Fitting a helical minibinder to a UPF0122 protein

How do you cover a long, oily surface without burying the polar groups scattered along it? That is the problem posed by UPF0122 protein CVV04_02905, from Firmicutes bacterium HGW-Firmicutes-9. Its helices present leucines and aromatic rings, interspersed with amides and charges that need water or a polar partner. Our binder meets them with two helices and 65 residues.

Target sequence: MDRLVELGQLMDWYGAFLTERQRSLVRQYAYEDCSLGEIAEREGISRQAVRDAILTAETELKNMESKLNLIETNEKLRVLIEQLDNTQLNEAQKDLLRQIRELVSEEEDGV

Starting binder: QKEISKAAKDAPIKKWERKHEEIVKLLEEMINAINHSDFYDEKMEHAVQKFIEKIEELLKRIKNL

This is the structural model for those sequences.
């Protein structure tokens, strides 16, 4: 998986655990595809300071995922939903699958 | 300041907990529906059961935050 794409997923799930400053820098880097130099210029700080702040934020986000596995679990849940959808389902099973899919989709509002 | 930061973190944690508790409920209902269907799929029943266990472990981790 692309590092920037992975960082975006981490941000979607765990961004509330970052400071507002960290969220702003990660958003520019991962969502807006700004270079470290562009961010540094906008923020009025050194390129190295931007890099260090983003790495610290990424480490904190990865620590959350290592403890919880929310991203991995939800990705695997989507795979299970697809497997069920590819089987012969009666109407009760179809309705349950629809409800499960709806719940899982609520957390995909990020990008 | 710490209290504000803790409250901000607690909101997503409670939302994750409620979401995954509801998913477990629906998966348990799916197990029941699979077991009572005219087309019983033992592999799918097993896959769903294993996933319920995975989410229950996830819920323990969420509650330990």
């Amino acid at each position: 998986m692309d590092r920037l794409v992975e960082l975006g997923q981490l941000m979607d799930w765990y961004g509330a655990f970052l400071t507002e400053r960290q969220r702003s820098l990660v958003r520019q880097y991962a969502y807006e595809d700004c270079s470290l130099g562009e961010i540094a210029e906008r923020e009025g700080i050194s390129r190295q300071a931007v890099r260090d702040a983003i790495l610290t934020a990424e480490t904190e986000l990865k620590n959350m995922e290592s403890k919880l596995n929310l991203i991995e679990t939800n990705e695997k849940l989507r795979v299970l939903i697809e497997q069920l959808d590819n089987t012969q389902l009666n109407e009760a099973q179809k309705d349950l699958l629809r409800q499960i899919r709806e719940l899982v989709s609520e957390e995909e509002d990020g990008v | 300041q710490k209290e504000i930061s803790k409250a901000a973190k607690d909101a997503p944690i409670k939302k994750w907990e409620r979401k995954h508790e509801e998913i477990v409920k629906l998966l348990e209902e799916m197990i029941n529906a699979i077991n009572h269907s005219d087309f019983y799929d033992e592999k799918m029943e097993h896959a769903v059961q294993k996933f319920i266990e995975k989410i229950e472990e996830l819920l323990k981790r969420i509650k330990n935050l």

The structures and binding changes here are a computer's predictions, not laboratory observations. Every mutation is in the binder, and each variant is compared with the working design, the best so far.

1. K50E+L58V alters the binder's second helix, where Lys50 has no steady partner and Leu58 rests on target Leu70 and Thr73. Is predicted binding better, or not? Not better; about the same, so the starting design stays. Glu50 also finds no partner, while the shorter Val58 reaches only Thr73. The lost contact with Leu70 appears affordable.

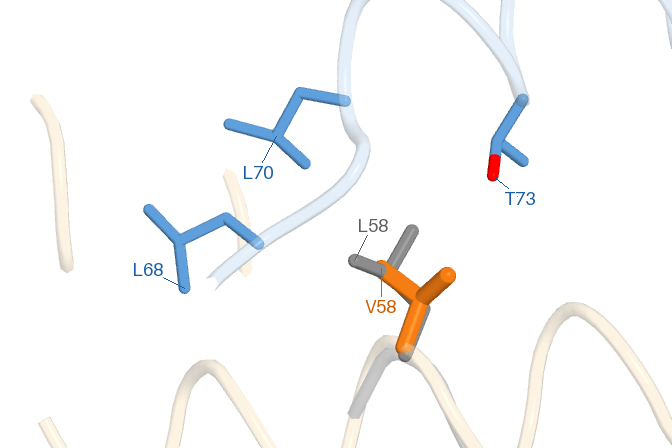
L58V beside target Leu68, Leu70 and Thr73, with the old side chain gray, the new one orange and the target's residues blue. Throughout, dashed lines are the polar contacts of just the one model drawn; a bond that most other predictions lack is treated as absent in the text.

2. F39N+F51M replaces two aromatics: Phe39, in a loop against target Gln88, and Phe51, lying across target Thr73, Lys76, Leu77 and Leu80. Is this variant predicted to bind worse? No, better, and it becomes the working design. Asn39 hydrogen-bonds to the backbone of Gln88, and Met51 keeps all of the ring's partners but Thr73. An amide may suit the exposed loop, and a flexible chain the leucines, though either could account for the gain.

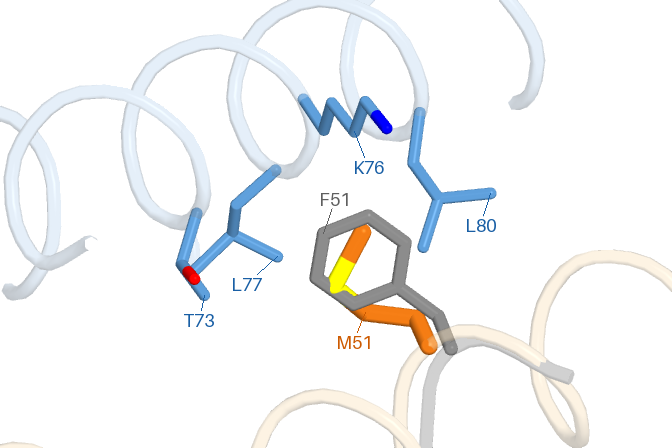
F51M with target Thr73, Lys76, Leu77 and Leu80.

3. W16F+M30I changes the first helix. Trp16 sits among target Trp13, Tyr14, Phe17, Leu68 and Leu70, and Met30 meets target Gln93, Leu96 and Leu97. Does the modelled binder become less sticky? Yes, far less, and the pair is dropped. No reliable bound arrangement emerges, so there are no new contacts to read. A smaller ring or a stiffer, branched chain could spoil the fit, but this variant cannot say which.

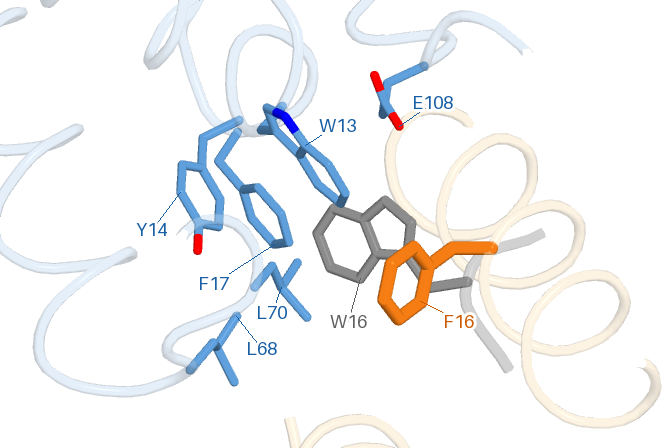
W16F among target Trp13, Tyr14, Phe17, Leu68 and Leu70.

4. E22A+R61E takes away Glu22, which leans on target Leu103, and Arg61, which lies against target Leu68 and hydrogen-bonds to the backbone of Lys67. Is that expected to enhance affinity or reduce it? Neither, and the working design stands. Ala22 and Glu61 merely graze those partners. Binder Lys54 and Leu58 pick up contacts with target Glu72 and Leu68, respectively, which may compensate.

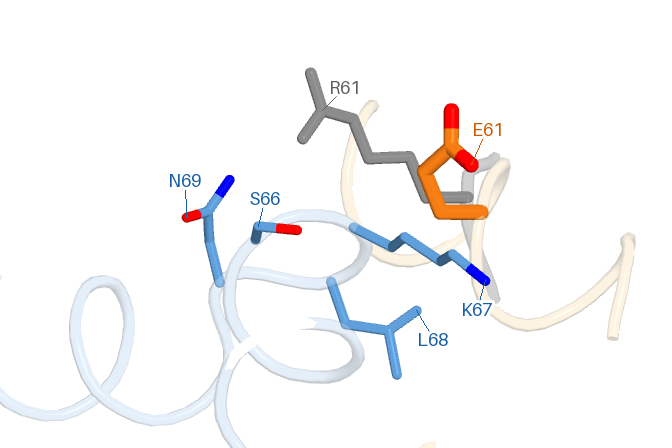
R61E near target Ser66, Lys67, Leu68 and Asn69.

5. K9R+M30Q swaps Lys9, resting on target Phe17, and Met30, set against target Gln93, Leu96 and Leu97. Does predicted binding improve? No, it worsens, and neither mutation is kept. Arg9 still meets Phe17. Gln30 trades Leu97 for Leu84, and binder Asn39 loses its hydrogen bond to target Gln88. An amide among leucines is the likelier culprit, since it gives up water for neighbours whose side chains cannot hydrogen-bond.

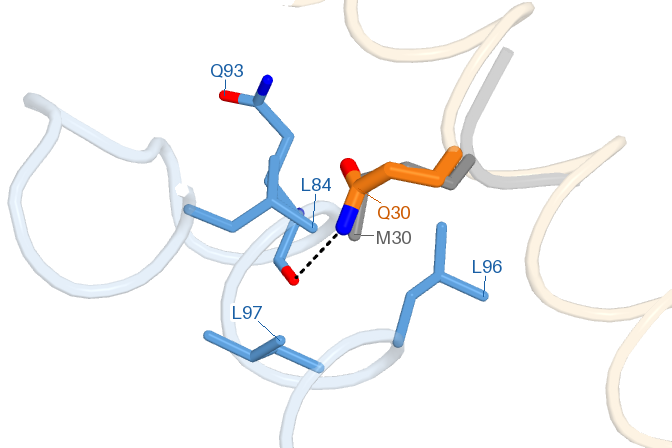
M30Q with target Leu84, Gln93, Leu96 and Leu97.

6. W16F+I34H changes Trp16, in the target's aromatic cluster, and Ile34, which just brushes target Gln93. Is computed binding worse? Yes, much worse, so the variant is set aside. Phe16 holds only Trp13 and Leu70. His34 hydrogen-bonds to Gln93, but binder Lys19, His20 and Asn39 lose their polar links to target Glu108, Asn74 and Gln88, respectively. Such scattered losses suggest the whole binder shifts, without showing which mutation moves it.

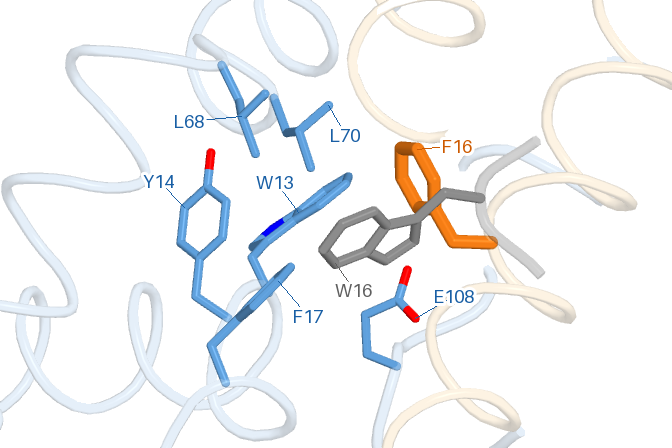
W16F beside target Trp13, Tyr14, Phe17, Leu70 and Glu108.

7. M51I+R61Y replaces Met51, on target Lys76, Leu77 and Leu80, and Arg61, at target Lys67 and Leu68. Is the binder predicted to lose stickiness? Yes, a great deal, and we keep the working design. Ile51 touches the same three residues, Tyr61 keeps only Leu68, and distant binder Trp16 slips off target Tyr14 and Phe17. Arg61's hydrogen bond was dispensable in variant 4, so awkward shape, from branching or a bulky ring, is a better guess.

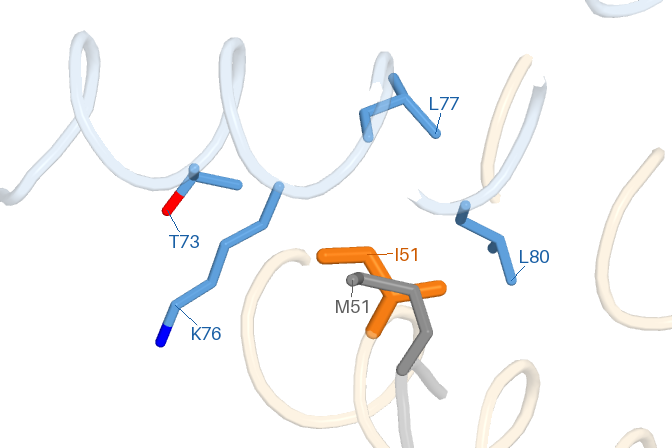
M51I against target Thr73, Lys76, Leu77 and Leu80.

8. M30Q+A33G pairs a change at Met30, beside target Gln93, Leu96 and Leu97, with one at Ala33, which skims Gln93 and Leu96. Should we expect higher affinity or lower? Far lower, and both are discarded. The model finds no convincing way to seat this variant. Gln30 again brings polarity to an oily spot, and glycine may add to the damage by loosening the helix.

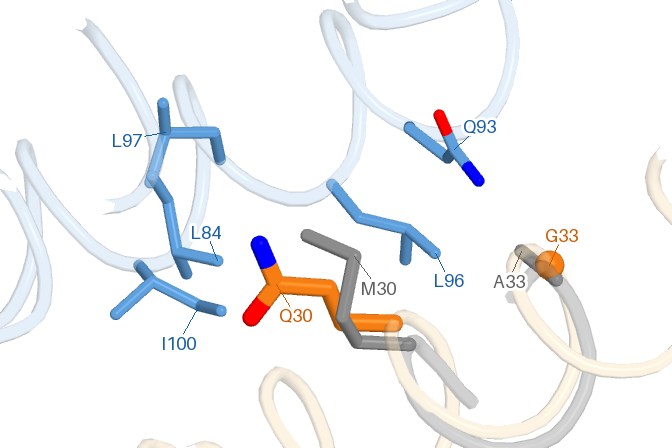
M30Q+A33G laid onto the earlier design's pose, near target Leu84, Gln93, Leu96, Leu97 and Ile100.

9. K2P+E29M alters Lys2, in glancing contact with target Thr19, and Glu29, lying on target Leu96. Is modelled binding better? No, essentially unchanged, so nothing carries forward. Pro2 has no lasting contact, and Met29 meets Leu96 as glutamate did. Perhaps the carbon stem of glutamate already supplies what this leucine can use.

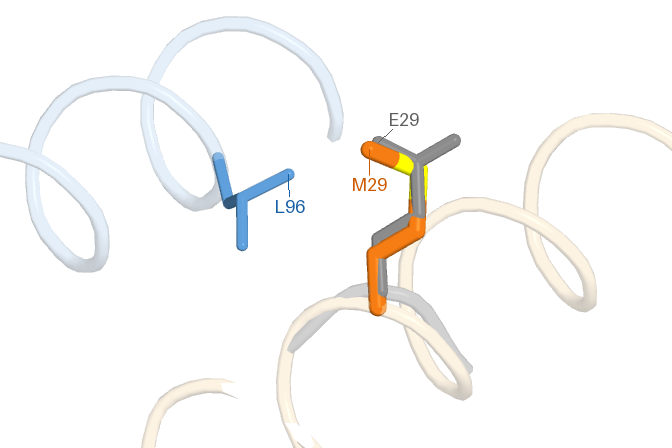
E29M next to target Leu96.

10. M30E+L65M changes Met30, on target Gln93, Leu96 and Leu97, and the terminal Leu65, on target Leu68. Is this variant worse at binding in the prediction? Yes, far worse, and it is dropped without yielding a trustworthy complex. Leucine to methionine is a mild swap, whereas pressing a carboxylate against leucines is costly. Suspicion falls on Glu30, although it is not tested alone.

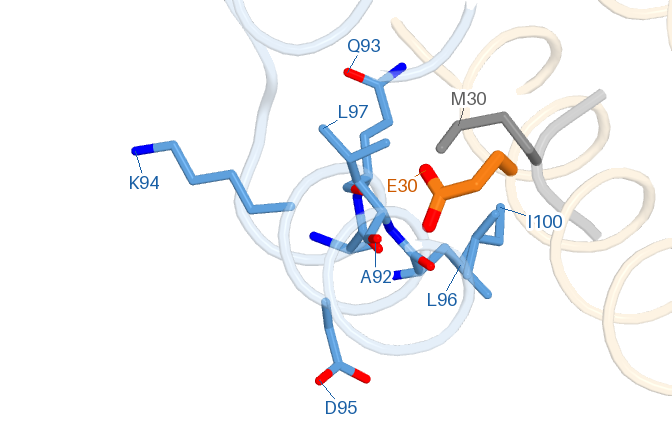
M30E, with the variant laid onto the earlier design's pose, near target Gln93, Leu96, Leu97 and Ile100.

11. H20Y+K54L involves both helices. His20 touches target Trp13 and hydrogen-bonds to Asn74. Lys54 forms a salt bridge with target Glu72 and touches Thr73, but also crowds the like-charged Lys76. Does the binder become less sticky in the model? No, stickier, and this is the new working design. Tyr20 keeps the Asn74 bond and now rests on Leu70, while Leu54 lies against Lys76 and Leu77. Better ring packing, relief of charge repulsion, or both may outweigh the lost salt bridge.

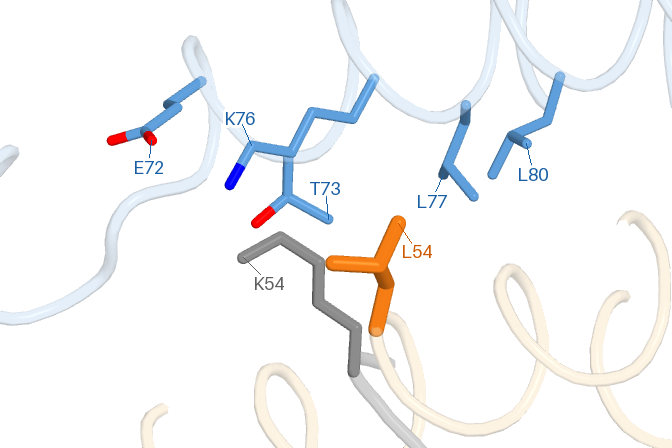
K54L among target Glu72, Thr73, Lys76, Leu77 and Leu80.

12. L54H+I62L replaces the new Leu54, on target Lys76 and Leu77, and Ile62, at the fringe of target Leu68 and Leu70. Is the expected effect on affinity enhancing or reducing? Neither, so the working design holds. His54 keeps only Lys76, Leu62 settles on Leu68, and binder Arg61 rearranges its hydrogen bonds. Since histidine is mostly uncharged, avoiding positive charge at 54 may matter more than having leucine there.

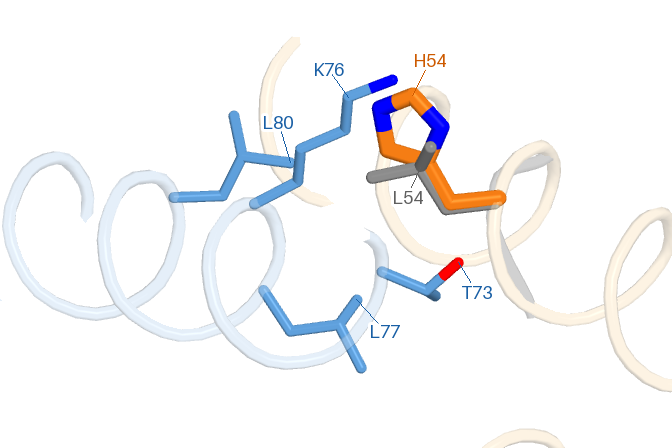
L54H with target Thr73, Lys76, Leu77 and Leu80.

13. L27F+M44L changes Leu27, against target Ile100, and Met44, spanning target Leu84, Thr87, Gln88 and Leu89. Is predicted binding better, or not? It is worse, and the pair is not kept. Phe27 adds Leu77 and Leu80, but Leu44 loses Thr87 and Gln88. Binder Met30 also leaves target Leu89, and binder Ala33 loses its backbone hydrogen bond to target Gln93. The ring may wedge the surfaces apart, or leucine may lack methionine's reach.

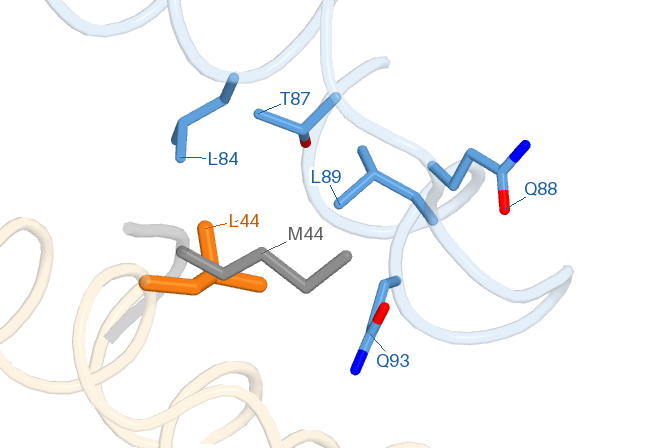
M44L beside target Leu84, Thr87, Gln88, Leu89 and Gln93.

14. W16F+I62V alters Trp16, which fills the aromatic cluster and hydrogen-bonds to target Glu108, and Ile62, at the edge of target Leu68 and Leu70. Is the variant computed to bind worse? No, comparably, and the working design stays. Phe16 loses the hydrogen bond but keeps every packing partner, while Val62 grazes Leu68. So phenylalanine can serve here. The losses in variants 3 and 6 may stem from the accompanying mutations, or Tyr20 and Leu54 may now make the binder more forgiving.

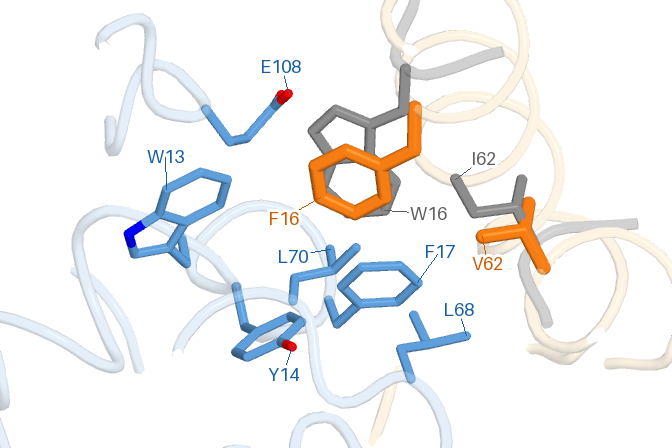
The W16F+I62V variant near target Trp13, Tyr14, Phe17, Leu68, Leu70 and Glu108.

15. I4F+E29D swaps Ile4, draped over target Phe17, Leu18 and Thr19, and Glu29, on target Leu96. Does predicted stickiness fall? No, it is about equal, and the mutations are left behind. Phe4 makes no steady contact, while Asp29 still reaches Leu96. The binder's N-terminal tail seems to contribute little, and position 29 again looks tolerant.

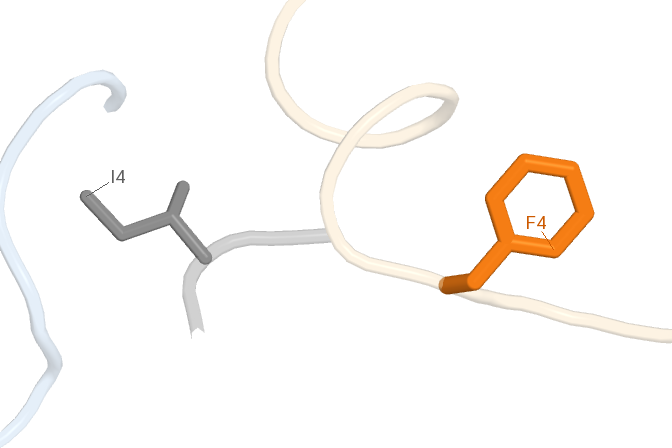
I4F with the old binder laid onto the new pose, and no target residue close enough to draw.

16. A33L+I34V changes Ala33, whose backbone hydrogen-bonds to target Gln93, and Ile34, which brushes the same residue. Is affinity expected to rise or fall? Neither, leaving the working design in place. Leu33 lies against Ala92 and Gln93, and Val34 still only skims Gln93. Binder Met30 loses target Leu89, so the added bulk may simply exchange one contact for another.

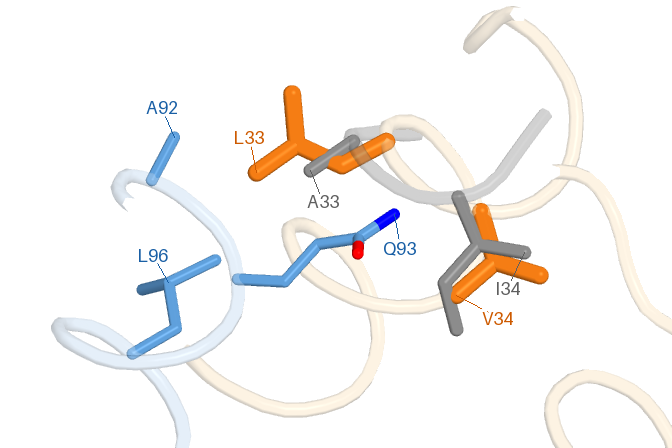
A33L+I34V near target Ala92, Gln93 and Leu96.

The best design overall is variant 11, carrying F39N+F51M+H20Y+K54L. It is confidently modelled on the target and predicted to bind better than the start.

Final binder: QKEISKAAKDAPIKKWERKYEEIVKLLEEMINAINHSDNYDEKMEHAVQKMIELIEELLKRIKNL

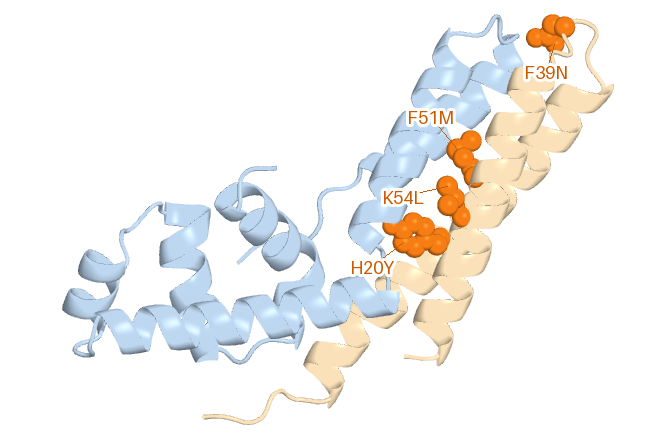
The whole final complex, with the target pale blue, the binder pale orange and the side chains that differ from the start as orange spheres.

What does this target want? The predictions favor nonpolar coverage along both binder helices, with hydrogen bonds at selected spots. An aromatic at binder position 16 fills the cluster around target Trp13, Tyr14 and Phe17, with tryptophan the safer choice. Tyr20 combines packing on target Leu70 with a bond to Asn74. Binder Ile23, Leu26 and Leu27 cover the stretch from target Gln99 to Val104, and Asn39 gives the target's Gln88 loop a polar partner.

They also favor flexible methionines at binder positions 30, 44 and 51, facing the target's leucines, and an uncharged residue at 54, beside target Lys76. Met30 looks the most sensitive, since every variant replacing it is predicted to bind worse, though each carries a second mutation. Avoid polar or charged groups there, and be wary of branching at 30, 44 or 51, rings at 27 or 61, glycine at 33 and histidine at 34. Binder positions 2, 4, 22, 29, 50 and 62 appear to leave more freedom.